Scientist: The target is Transcriptional regulator, ArsR family protein.
Target sequence: MEKEVKVLKALAHPIRLKIIKKLSHGELCVCKLSEDVEFTQSNLSQHLRILKDAEILKARKEGMWTYYSITNNKILDIISMIENLK
Starting binder, a nanobody, with both chains numbered sequentially: DVQLVESGGGSVQAGGSLRLSCAASGRTFSDMVMAWFRQAPGKEREFVVAIDVDGGSTSYADSVKGRFTISVDNAKDTVYLQMNSLKPEDTAVYYCAAKDLGGDPDDPFKYWGLGTQVTVSS

A model of the two together, with the target as the first chain:
């Protein structure tokens, strides 16, 4: 149960949902995430850490950047199901 | 805390060159990553290039690699973007941006200039 609660808590933020949706098309670095004005006005590093700690995202370092990607695309299905609750 | 002012924008024909400058004031930009972003009309802002000022490491977007070169003059707290072989799709407002290396490396670019217009006509 602790893993499932950790995942649900990590999803419970509009910035973190937006990060996950941005990553649906592939990995991105902070350089690319800074294209979004809302991310540049947020505590992006803390949001990325929360998502990584919940194992929703994974990270790899290359050159001057850390690249983030979705660990399991089923997280996108979960988000879609939540959006369709009526 | 840090103010960024771009200059050197203008109009050129395709195949031409321009050099943009970004002067930093309020503090020196040692321990910073400096970058250029651009935004074409009706499009989202796009990362172009970054440089770790102290270490000299660079990162270029694929669309500009081989055509654009970033450099720094630490004595003047100024970063340059040399743009060669310009194409109409390079038409955009170019923004200088900066982030502190002293903070979290995953912190986003938080300091932004007002931008300079680059127009490339065919």
């Amino acid at each position: 149960m602790e893993k499932e609660v950790k995942v649900l808590k990590a999803l419970a933020h509009p910035i973190r949902l937006k990060i996950i949706k941005k990553l649906s098309h592939g990995e991105l670095c902070v350089c690319k995430l800074s294209e979004d004005v809302e991310f540049t006005q947020s505590n992006l590093s803390q949001h990325l850490r929360i998502l990584k700690d919940a194992e929703i995202l994974k990270a790899r370092k290359e050159g001057m950047w850390t690249y983030y990607s979705i660990t399991n695309n089923k997280i996108l299905d979960i988000i879609s199901m939540i959006e369709n609750l009526k | 805390d840090v103010q960024l002012v771009e200059s050197g924008g203008g109009s050129v024909q395709a195949g031409g060159s321009l050099r943009l400058s970004c002067a930093a004031s309020g503090r020196t930009f040692s321990d910073m990553v400096m970058a250029w972003f651009r935004q074409a009309p009706g499009k989202e802002r796009e990362f172009v290039v970054a440089i770790d000022v102290d270490g000299g490491s660079t990162s270029y977007a694929d669309s500009v690699k081989g055509r654009f070169t970033i450099s720094v003059d630490n004595a003047k707290d100024t970063v340059y973007l040399q743009m060669n072989s310009l194409k109409p799709e390079d038409t955009a407002v170019y923004y200088c941006a900066a982030k502190d290396l002293g903070g979290d490396p995953d912190d986003p670019f938080k300091y932004w200039g007002l931008g300079t217009q680059v127009t490339v006509s065919s």
Everything said here about structure or binding is computed by structure prediction; none of it has been measured. Do Ser57Pro in CDR2 and Lys110Asn in CDR3 do anything to binding at all?

Colleague: Yes, together they are predicted to weaken it greatly, so neither is kept. In the starting design, Ser57 only brushes the target's Met64, and Lys110 lightly touches the target's Thr40 and Ser42. The model finds no reliable placement for the new design, so Pro57 and Asn110 have no contacts to read. Such slight old contacts don't explain so large a drop.

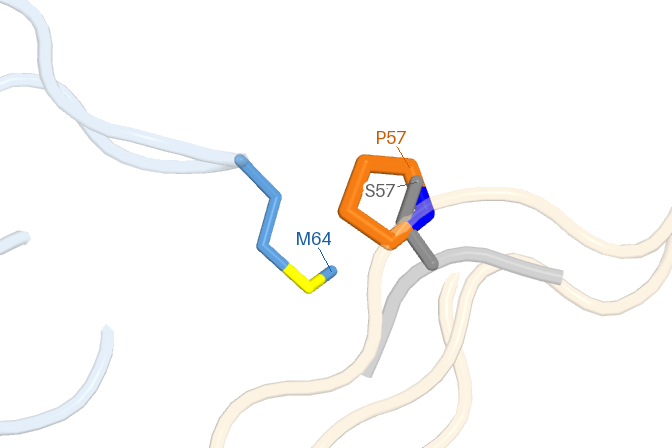
Close-up of Ser57Pro near the target's Met64, with the old side chain gray, the new one orange and the target's residue blue; the variant is laid onto the earlier design's pose. Here and below, any dashes link polar atoms that lie close in one sampled model; only those that persist from model to model count as bonds in the text.

Scientist: How do Ala50Val in CDR2 and Pro108Lys in CDR3 alter the way the binder recognises the target?

Colleague: Recognition worsens a great deal in the prediction, and the starting design remains the best design so far. Ala50 sits against the target's Trp65, while Pro108 rests on the target's Thr40 and Leu44. With both swaps, the pose is too uncertain to show what replaces those contacts. One likely problem is Lys108, which brings a positive charge to a spot where Pro108 had nonpolar contact with Leu44.

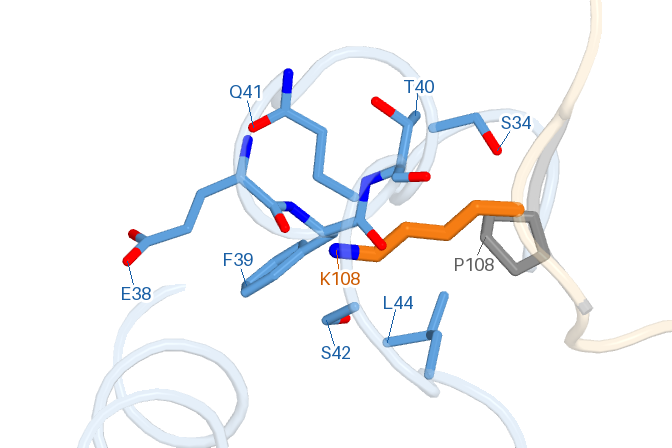
Close-up of Pro108Lys, with the variant laid onto the earlier design's pose and target residues including Thr40 and Leu44 drawn.

Scientist: If Ser59Tyr in CDR2 and Pro105Leu in CDR3 went into the binder, would the complex with the target be more or less stable?

Colleague: Much less stable, according to the prediction, so both are dropped. Ser59 packs against the target's Met64 and Trp65 and hydrogen-bonds to Trp65; Tyr59 keeps only the packing on Trp65. Pro105 hardly meets the target's Val30, whereas Leu105 packs on the target's Arg49. Nearby, the binder's Asp104 and Asp106 lose their packing on the target's Ser45, and Asp106 loses a hydrogen bond to Tyr68. Tyrosine is much larger than serine, which may be why the fit suffers.

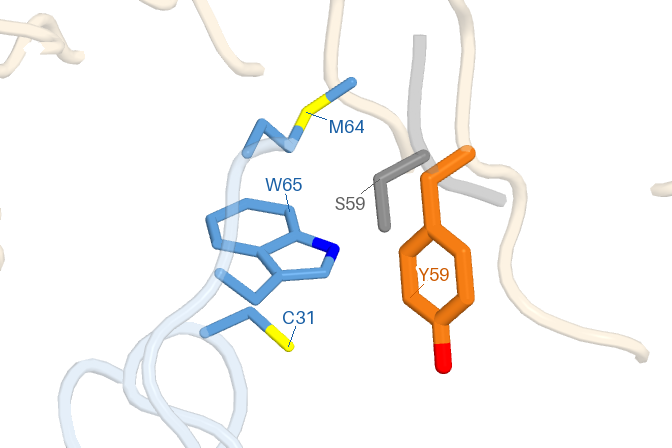
Close-up of Ser59Tyr, with the target's Cys31, Met64 and Trp65 drawn.

Scientist: Do Ser57Glu in CDR2 and Pro108Val in CDR3 do anything to binding at all?

Colleague: Yes, the pair is predicted to strengthen it, and both swaps go forward. Glu57 packs on the target's Met64, which Ser57 only brushed. Val108 keeps Pro108's contact with Leu44, gives up Thr40, and adds Val30 and Ser45. The binder's Lys99 also gains a hydrogen bond to the backbone of Met64, though Asp106 loses its packing on Leu48 and Tyr68. A compact nonpolar side chain at 108 probably suits Val30 and Leu44, but the gain belongs to the pair.

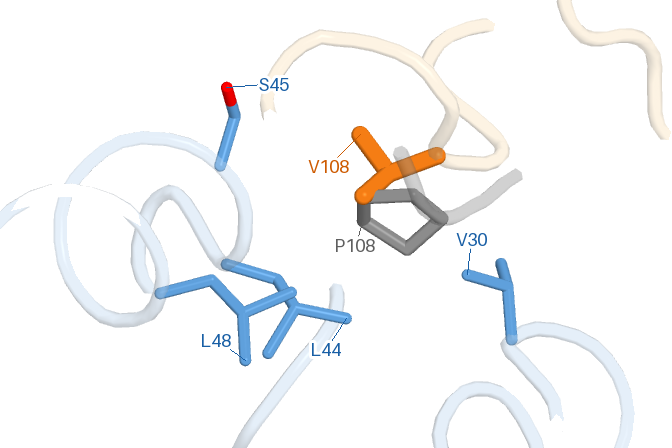
Close-up of Pro108Val, with the old binder laid onto the new pose and the target's Val30, Leu44, Ser45 and Leu48 drawn.

Scientist: How do Gly102His and Phe109Gln, both in CDR3, alter the way the binder recognises the target?

Colleague: Recognition is predicted to worsen sharply; neither is kept. Gly102's backbone hydrogen-bonds to the target's Lys61, and His102 has no lasting contact. Phe109 packs on the target's Val30 and Trp65, while Gln109 instead hydrogen-bonds to Ser34. The binder's Glu44 also loses its salt bridge with Lys22. Glutamine is polar and has no aromatic ring, so it is probably a poor substitute beside Trp65.

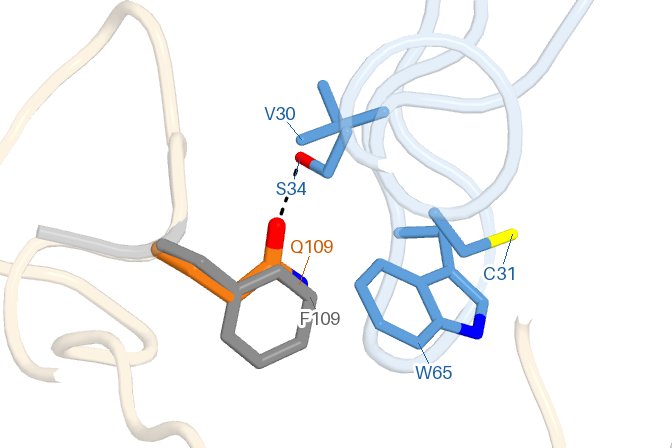
Close-up of Phe109Gln, with the target's Val30, Cys31, Ser34 and Trp65 drawn.

Scientist: If Ala50Phe in CDR2 went into the best design so far with Asp104Leu and Asp107His in CDR3, would the complex be more or less stable?

Colleague: Far less stable, by prediction, and all three are left out. Before the swaps, Ala50 packs on the target's Trp65. Asp104 forms a salt bridge with Lys52 and a hydrogen bond to Tyr68; Asp107 does the same with Lys61 and Thr66. No trustworthy pose emerges afterwards, so the fate of each contact is unknown. Phe50 is much bulkier than Ala50 and may crowd Trp65, but the three swaps can't be separated.

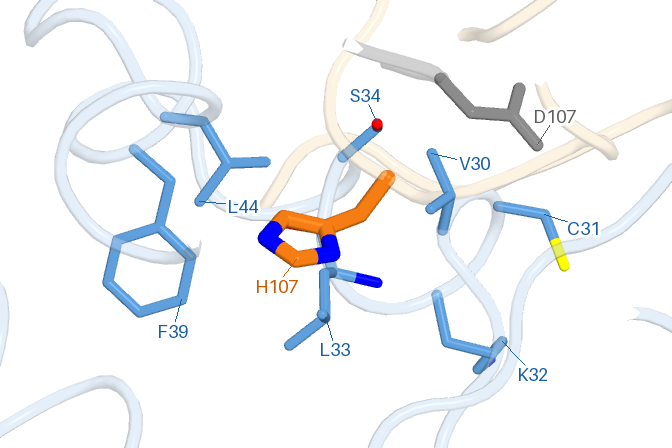
Close-up of Asp107His, with the variant laid onto the earlier design's pose and target residues including Val30, Ser34 and Leu44 drawn.

Scientist: Do Lys99Val and Val108His, both in CDR3, do anything to binding at all?

Colleague: Yes, they are predicted to weaken it severely, so Lys99 and Val108 stay. Lys99 packs on the target's Trp65 and hydrogen-bonds to the backbone of Met64; the shorter Val99 does neither. Val108 touches Val30, Leu44 and Ser45, but His108 holds only Ser45. The binder's Val33 and Leu101 also come away from Met64, while Glu57 gains packing on Gly63. Histidine's polarity probably suits the nonpolar part of this patch poorly.

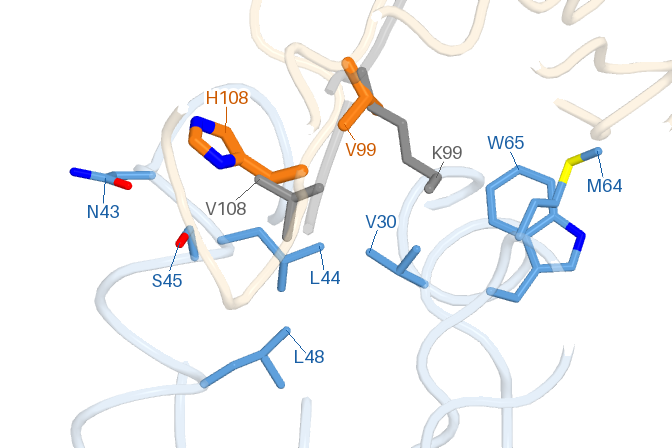
Close-up of Val108His and Lys99Val, with target residues including Val30, Leu44, Ser45, Met64 and Trp65 drawn.

Scientist: How do Asp31Asn in CDR1 and Lys99Met and Asp106Ile in CDR3 alter the way the binder recognises the target?

Colleague: Recognition improves in the prediction, and all three swaps are carried forward. Residue 31 has no steady target contact before or after. Met99 gives up the hydrogen bond to Met64's backbone but keeps Trp65 and adds packing on Val30. Ile106 trades Asp106's salt bridge with Arg49 for packing on Ser45, Leu48 and Arg49. There are losses too: the binder's Leu101 leaves Met64, and Asp107 loses its hydrogen bond to Thr66. Met99's nonpolar side chain may suit Val30 and Trp65, though no single swap can take the credit.

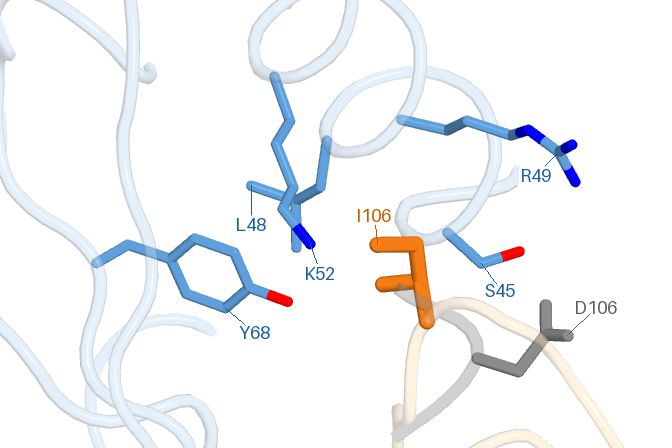
Close-up of Asp106Ile, with the target's Ser45, Leu48, Arg49, Lys52 and Tyr68 drawn.

Scientist: If Asp107Leu and Val108Leu, neighbours in CDR3, went into the binder, would the complex with the target be more or less stable?

Colleague: Less stable, the prediction says, so neither is adopted. Asp107 has a salt bridge with the target's Lys61; Leu107 makes only faint contact with Val30, Lys61 and Thr66. Leu108 still packs on Leu44 and Ser45 but loses Val30. Leucine can't replace aspartate's negative charge beside Lys61, which may account for part of the decline.

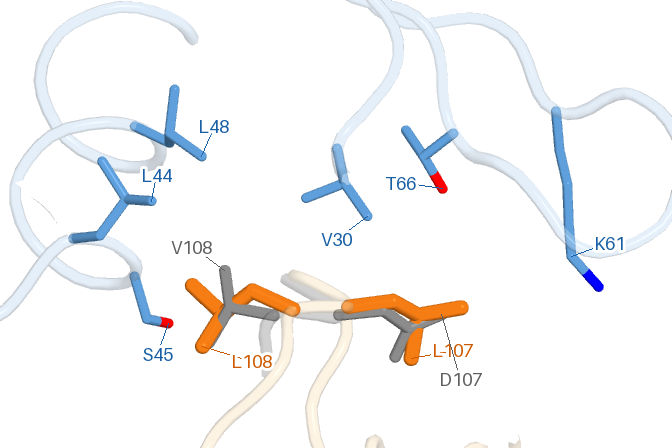
Close-up of Val108Leu and Asp107Leu, with target residues including Val30, Leu44, Ser45 and Lys61 drawn.

Scientist: Do Ser59Lys in CDR2 and Phe109His in CDR3 do anything to binding at all?

Colleague: Yes, they are expected to weaken it very substantially, and the best design so far is unchanged. Ser59 packs on the target's Met64 and Trp65 and hydrogen-bonds to Trp65, which Phe109 also packs against. The model can't place the altered binder with confidence, so the new contacts are unknown. Both swaps affect residues that meet Trp65, and His109 offers a smaller, more polar ring than Phe109, a plausible handicap there.

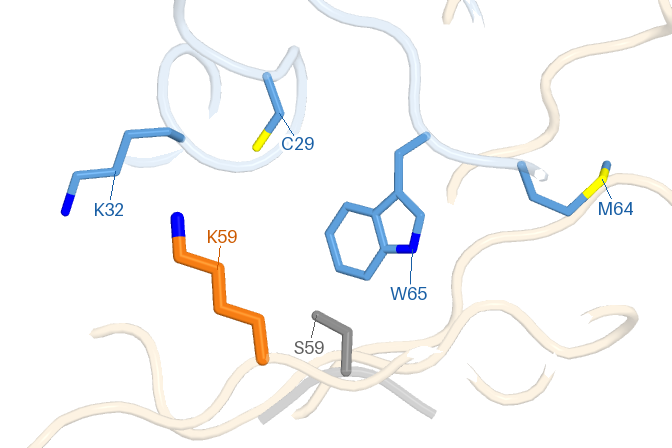
Close-up of Ser59Lys, with the target's Cys29, Lys32, Met64 and Trp65 drawn.

Scientist: How do Asp104Glu and Ile106Gly in CDR3 alter the way the binder recognises the target?

Colleague: Recognition is essentially unchanged in the prediction, so the swaps aren't carried forward. Neither Asp104 nor Glu104 has a steady target contact in these designs. Ile106 packs on the target's Ser45, Leu48 and Arg49; Gly106 has no side chain to do that, but its backbone hydrogen-bonds to Ser45. That new bond may offset some of the lost packing.

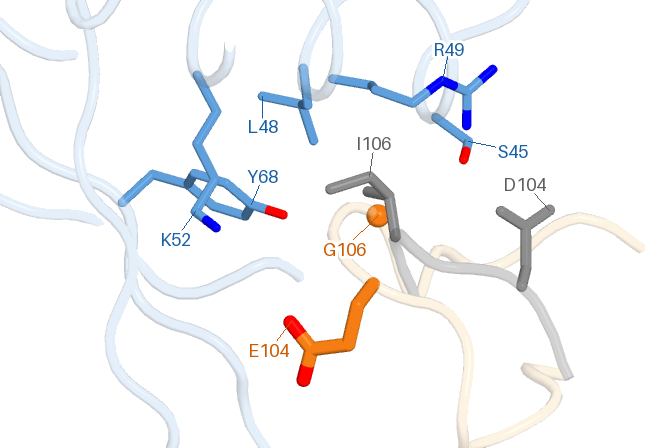
Close-up of Ile106Gly and Asp104Glu, with the target's Ser45, Leu48, Arg49, Lys52 and Tyr68 drawn.

Scientist: If Asp104Asn and Asp107Arg in CDR3 went into the binder, would the complex with the target be more or less stable?

Colleague: More stable, according to the prediction, and both are carried forward. Asn104 lightly touches the target's Ser45, where Asp104 had no steady contact. Asp107 loses its salt bridge with Lys61, leaving Arg107 close to a residue of the same charge. The binder's Met99 also loses its packing on Val30. None of this explains the gain: like charges should repel, and the touch on Ser45 is slight.

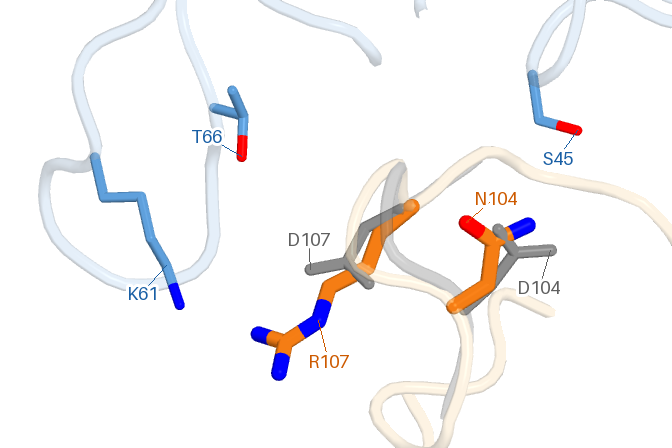
Close-up of Asp107Arg and Asp104Asn, with the target's Ser45, Lys61 and Thr66 drawn.

Scientist: Do Glu57Val in CDR2 and Met99Tyr in CDR3 do anything to binding at all?

Colleague: Yes, the prediction has them weakening it greatly; Glu57 and Met99 remain. Yet Val57 still packs on the target's Met64, and Tyr99 keeps Trp65 while adding Val30. Elsewhere in the binder, Val33 gains Trp65, Leu101 gains Met64, and Arg107's backbone hydrogen-bonds to Tyr68. The one listed loss is Ser59's hydrogen bond to Trp65, so the contacts don't account for the size of the drop.

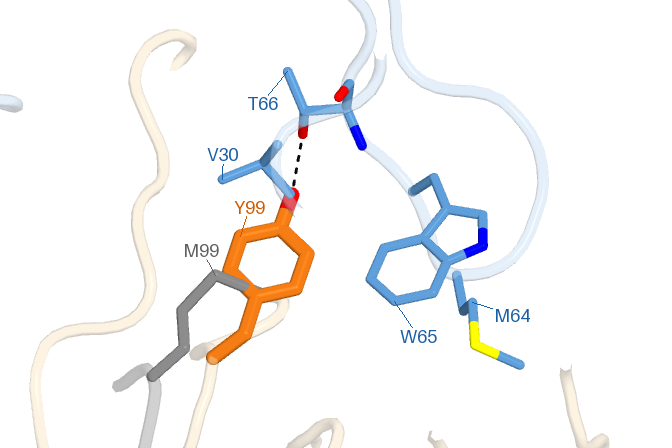
Close-up of Met99Tyr, with the target's Val30, Met64, Trp65 and Thr66 drawn.

Scientist: How do Ser59Ile in CDR2 and Arg107Gly in CDR3 alter the way the binder recognises the target?

Colleague: Recognition worsens markedly, by prediction, and neither swap is retained. Ile59 still packs on the target's Met64 and Trp65 but loses Ser59's hydrogen bond to Trp65. Gly107 leaves Lys61 and just grazes Val30 and Tyr68. The binder's Val33 gains packing on Trp65, and Met99 on Val30. Isoleucine's side chain is nonpolar and can't make serine's hydrogen bond, a likely part of the cost.

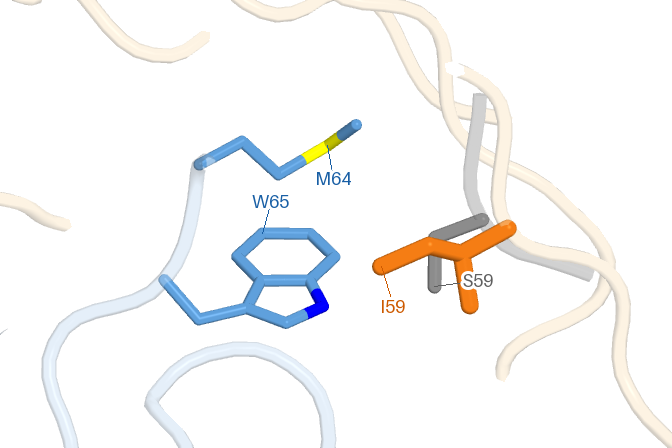
Close-up of Ser59Ile, with the target's Met64 and Trp65 drawn.

Scientist: If Asp52Leu and Thr58Ala, both in CDR2, went into the binder, would the complex with the target be more or less stable?

Colleague: About equally stable, the prediction suggests, so the best design so far stands. Leu52 packs on the target's Met64, which Asp52 only grazes. Residue 58 touches Met64 lightly as either threonine or alanine, and the binder's Met99 gains packing on Val30. This extra nonpolar contact apparently adds little.

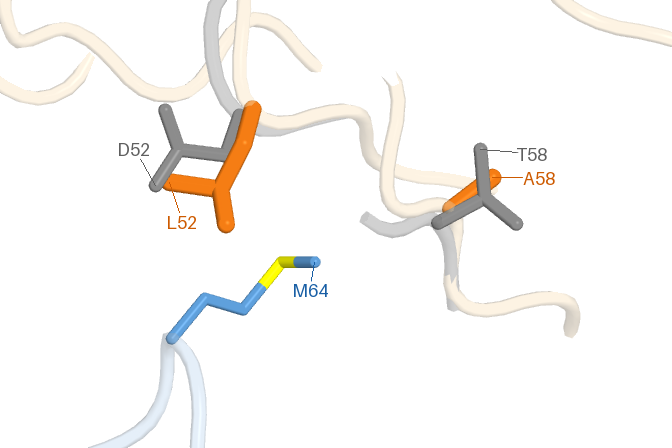
Close-up of Asp52Leu and Thr58Ala, with the target's Met64 drawn.

Scientist: Do Ile51Leu in CDR2 and Arg107Lys in CDR3 do anything to binding at all?

Colleague: Not really; the prediction is neutral, and neither is carried forward. Leu51 loses Ile51's faint touch on the target's Met64. Lys107 lightly meets Val30 rather than sitting close to Lys61. Around Met64, the binder's Asp52 gains packing and Glu57 a hydrogen bond to the backbone, while Ser59 loses its packing. Lysine keeps arginine's positive charge, which may help explain the small effect.

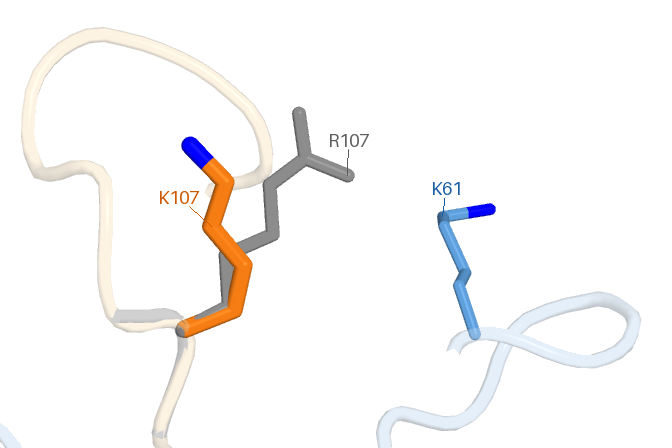
Close-up of Arg107Lys, with the target's Lys61 drawn.

Scientist: How do Ile106Leu and Arg107Asn in CDR3 alter the way the binder recognises the target?

Colleague: Recognition worsens in the prediction, so Ile106 and Arg107 stay. Leu106 keeps the target's Leu48 and Arg49 but exchanges Ser45 for Tyr68. Asn107 has only light contact with Val30 and Lys61. Meanwhile, the binder's Val33 gains Trp65 and Met99 gains Val30. With contacts both won and lost, the cause remains unclear.

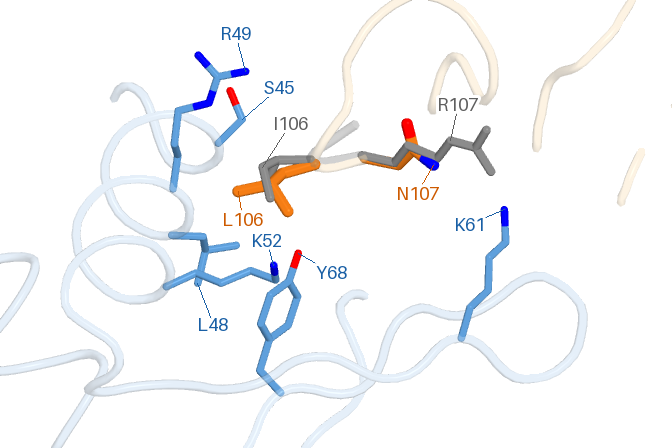
Close-up of Ile106Leu and Arg107Asn, with target residues including Ser45, Leu48, Arg49, Lys61 and Tyr68 drawn.

Scientist: If Met99Arg and Val108Thr in CDR3 went into the binder, would the complex with the target be more or less stable?

Colleague: Much less stable, by prediction, and both are rejected. Arg99 hydrogen-bonds to the backbone of the target's Met64 but loses Met99's packing on Trp65. Thr108 still touches Val30, Leu44 and Ser45, just as Val108 does. The binder's Ile106 gains Lys52 and Phe109 gains Val30, while Arg107 is no longer close to Lys61. Losing the packing on Trp65 may matter most, though Thr108 is also more polar than Val108.

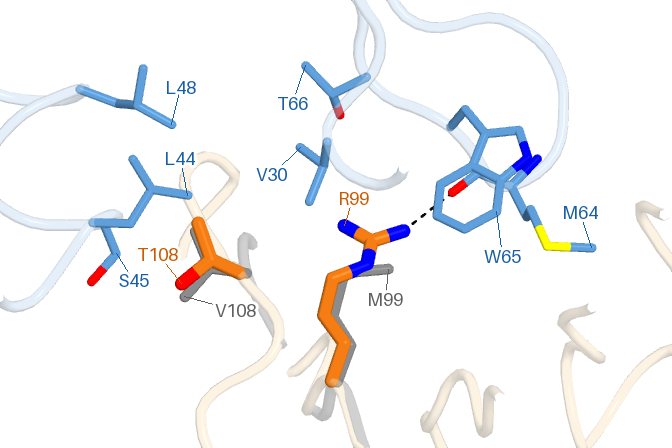
Close-up of Val108Thr and Met99Arg, with target residues including Val30, Leu44, Ser45, Met64 and Trp65 drawn.

Scientist: Do Ile51Pro in CDR2 and Phe109His in CDR3 do anything to binding at all?

Colleague: Yes, they are predicted to weaken it drastically, so neither is kept. Ile51 only skims the target's Met64, whereas Phe109 packs on Trp65. No dependable pose is found for the pair, leaving their new contacts unknown. His109 again replaces a nonpolar ring with a smaller, more polar one, which may hurt, but Pro51 could contribute too.

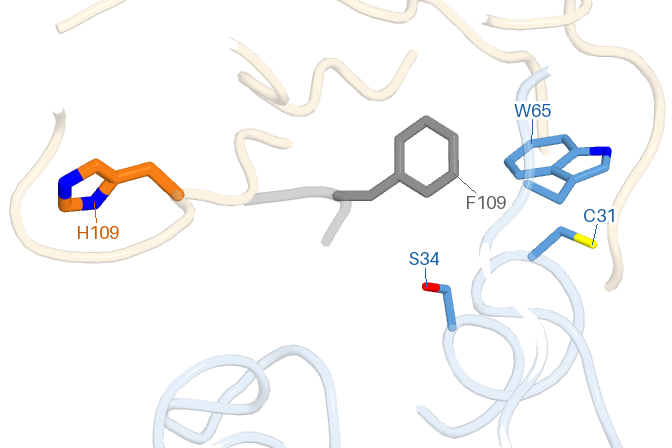
Close-up of Phe109His, with the variant laid onto the earlier design's pose and the target's Cys31, Ser34 and Trp65 drawn.

Scientist: Which design is the overall best, and what does it carry?

Colleague: It is the one that took in Asp104Asn and Asp107Arg, on top of Ser57Glu, Pro108Val, Asp31Asn, Lys99Met and Asp106Ile. Its binding is predicted to be far stronger than the starting design's.
Best design's sequence: DVQLVESGGGSVQAGGSLRLSCAASGRTFSNMVMAWFRQAPGKEREFVVAIDVDGGETSYADSVKGRFTISVDNAKDTVYLQMNSLKPEDTAVYYCAAMDLGGNPIRVFKYWGLGTQVTVSS

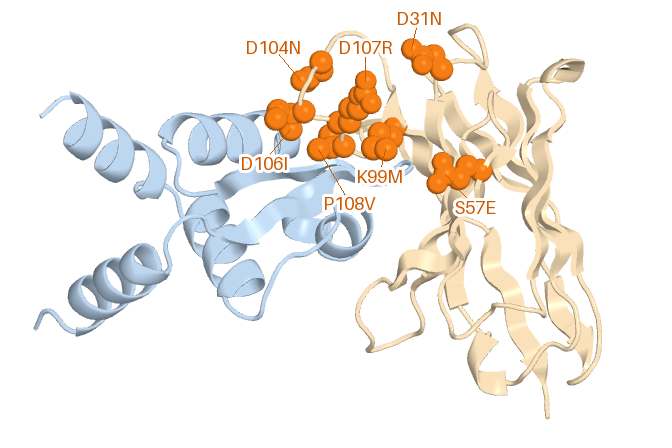
The whole complex, with the target pale blue, the binder pale orange, and the side chains that differ from the start shown as orange spheres.

Scientist: So what does this target want from a binder?

Colleague: The predictions favor a nonpolar surface with a few well-placed polar contacts. On the binder, Phe109, Ala50 and Ser59 meet the target's Trp65. Keep 109 a phenylalanine, since designs with glutamine or histidine there fare far worse. Keep 50 small, as valine and phenylalanine both appear in much weaker designs. Keep serine at 59, where tyrosine, lysine and isoleucine all coincide with large losses.

At 108, facing Val30, Leu44 and Ser45, valine is the favored choice; lysine, histidine, leucine and threonine all appear in weaker designs. At 99, methionine is favored against Trp65, over valine, tyrosine or arginine. Glutamate at 57 suits the Met64 side, while proline or valine there comes with large losses. All these swaps had partners, so the blame is shared.

Position 106 is looser: isoleucine packs well, yet glycine looks about equal in company with Glu104. At 107, arginine and lysine score alike despite the nearby Lys61, for reasons the contacts don't show. Positions 51, 52 and 58 tolerate modest changes, but proline at 51 is best avoided. The framework's Phe37, Arg45 and Phe47, which hold the target around Ser34 and Glu35, were never varied, so keeping them is the cautious choice.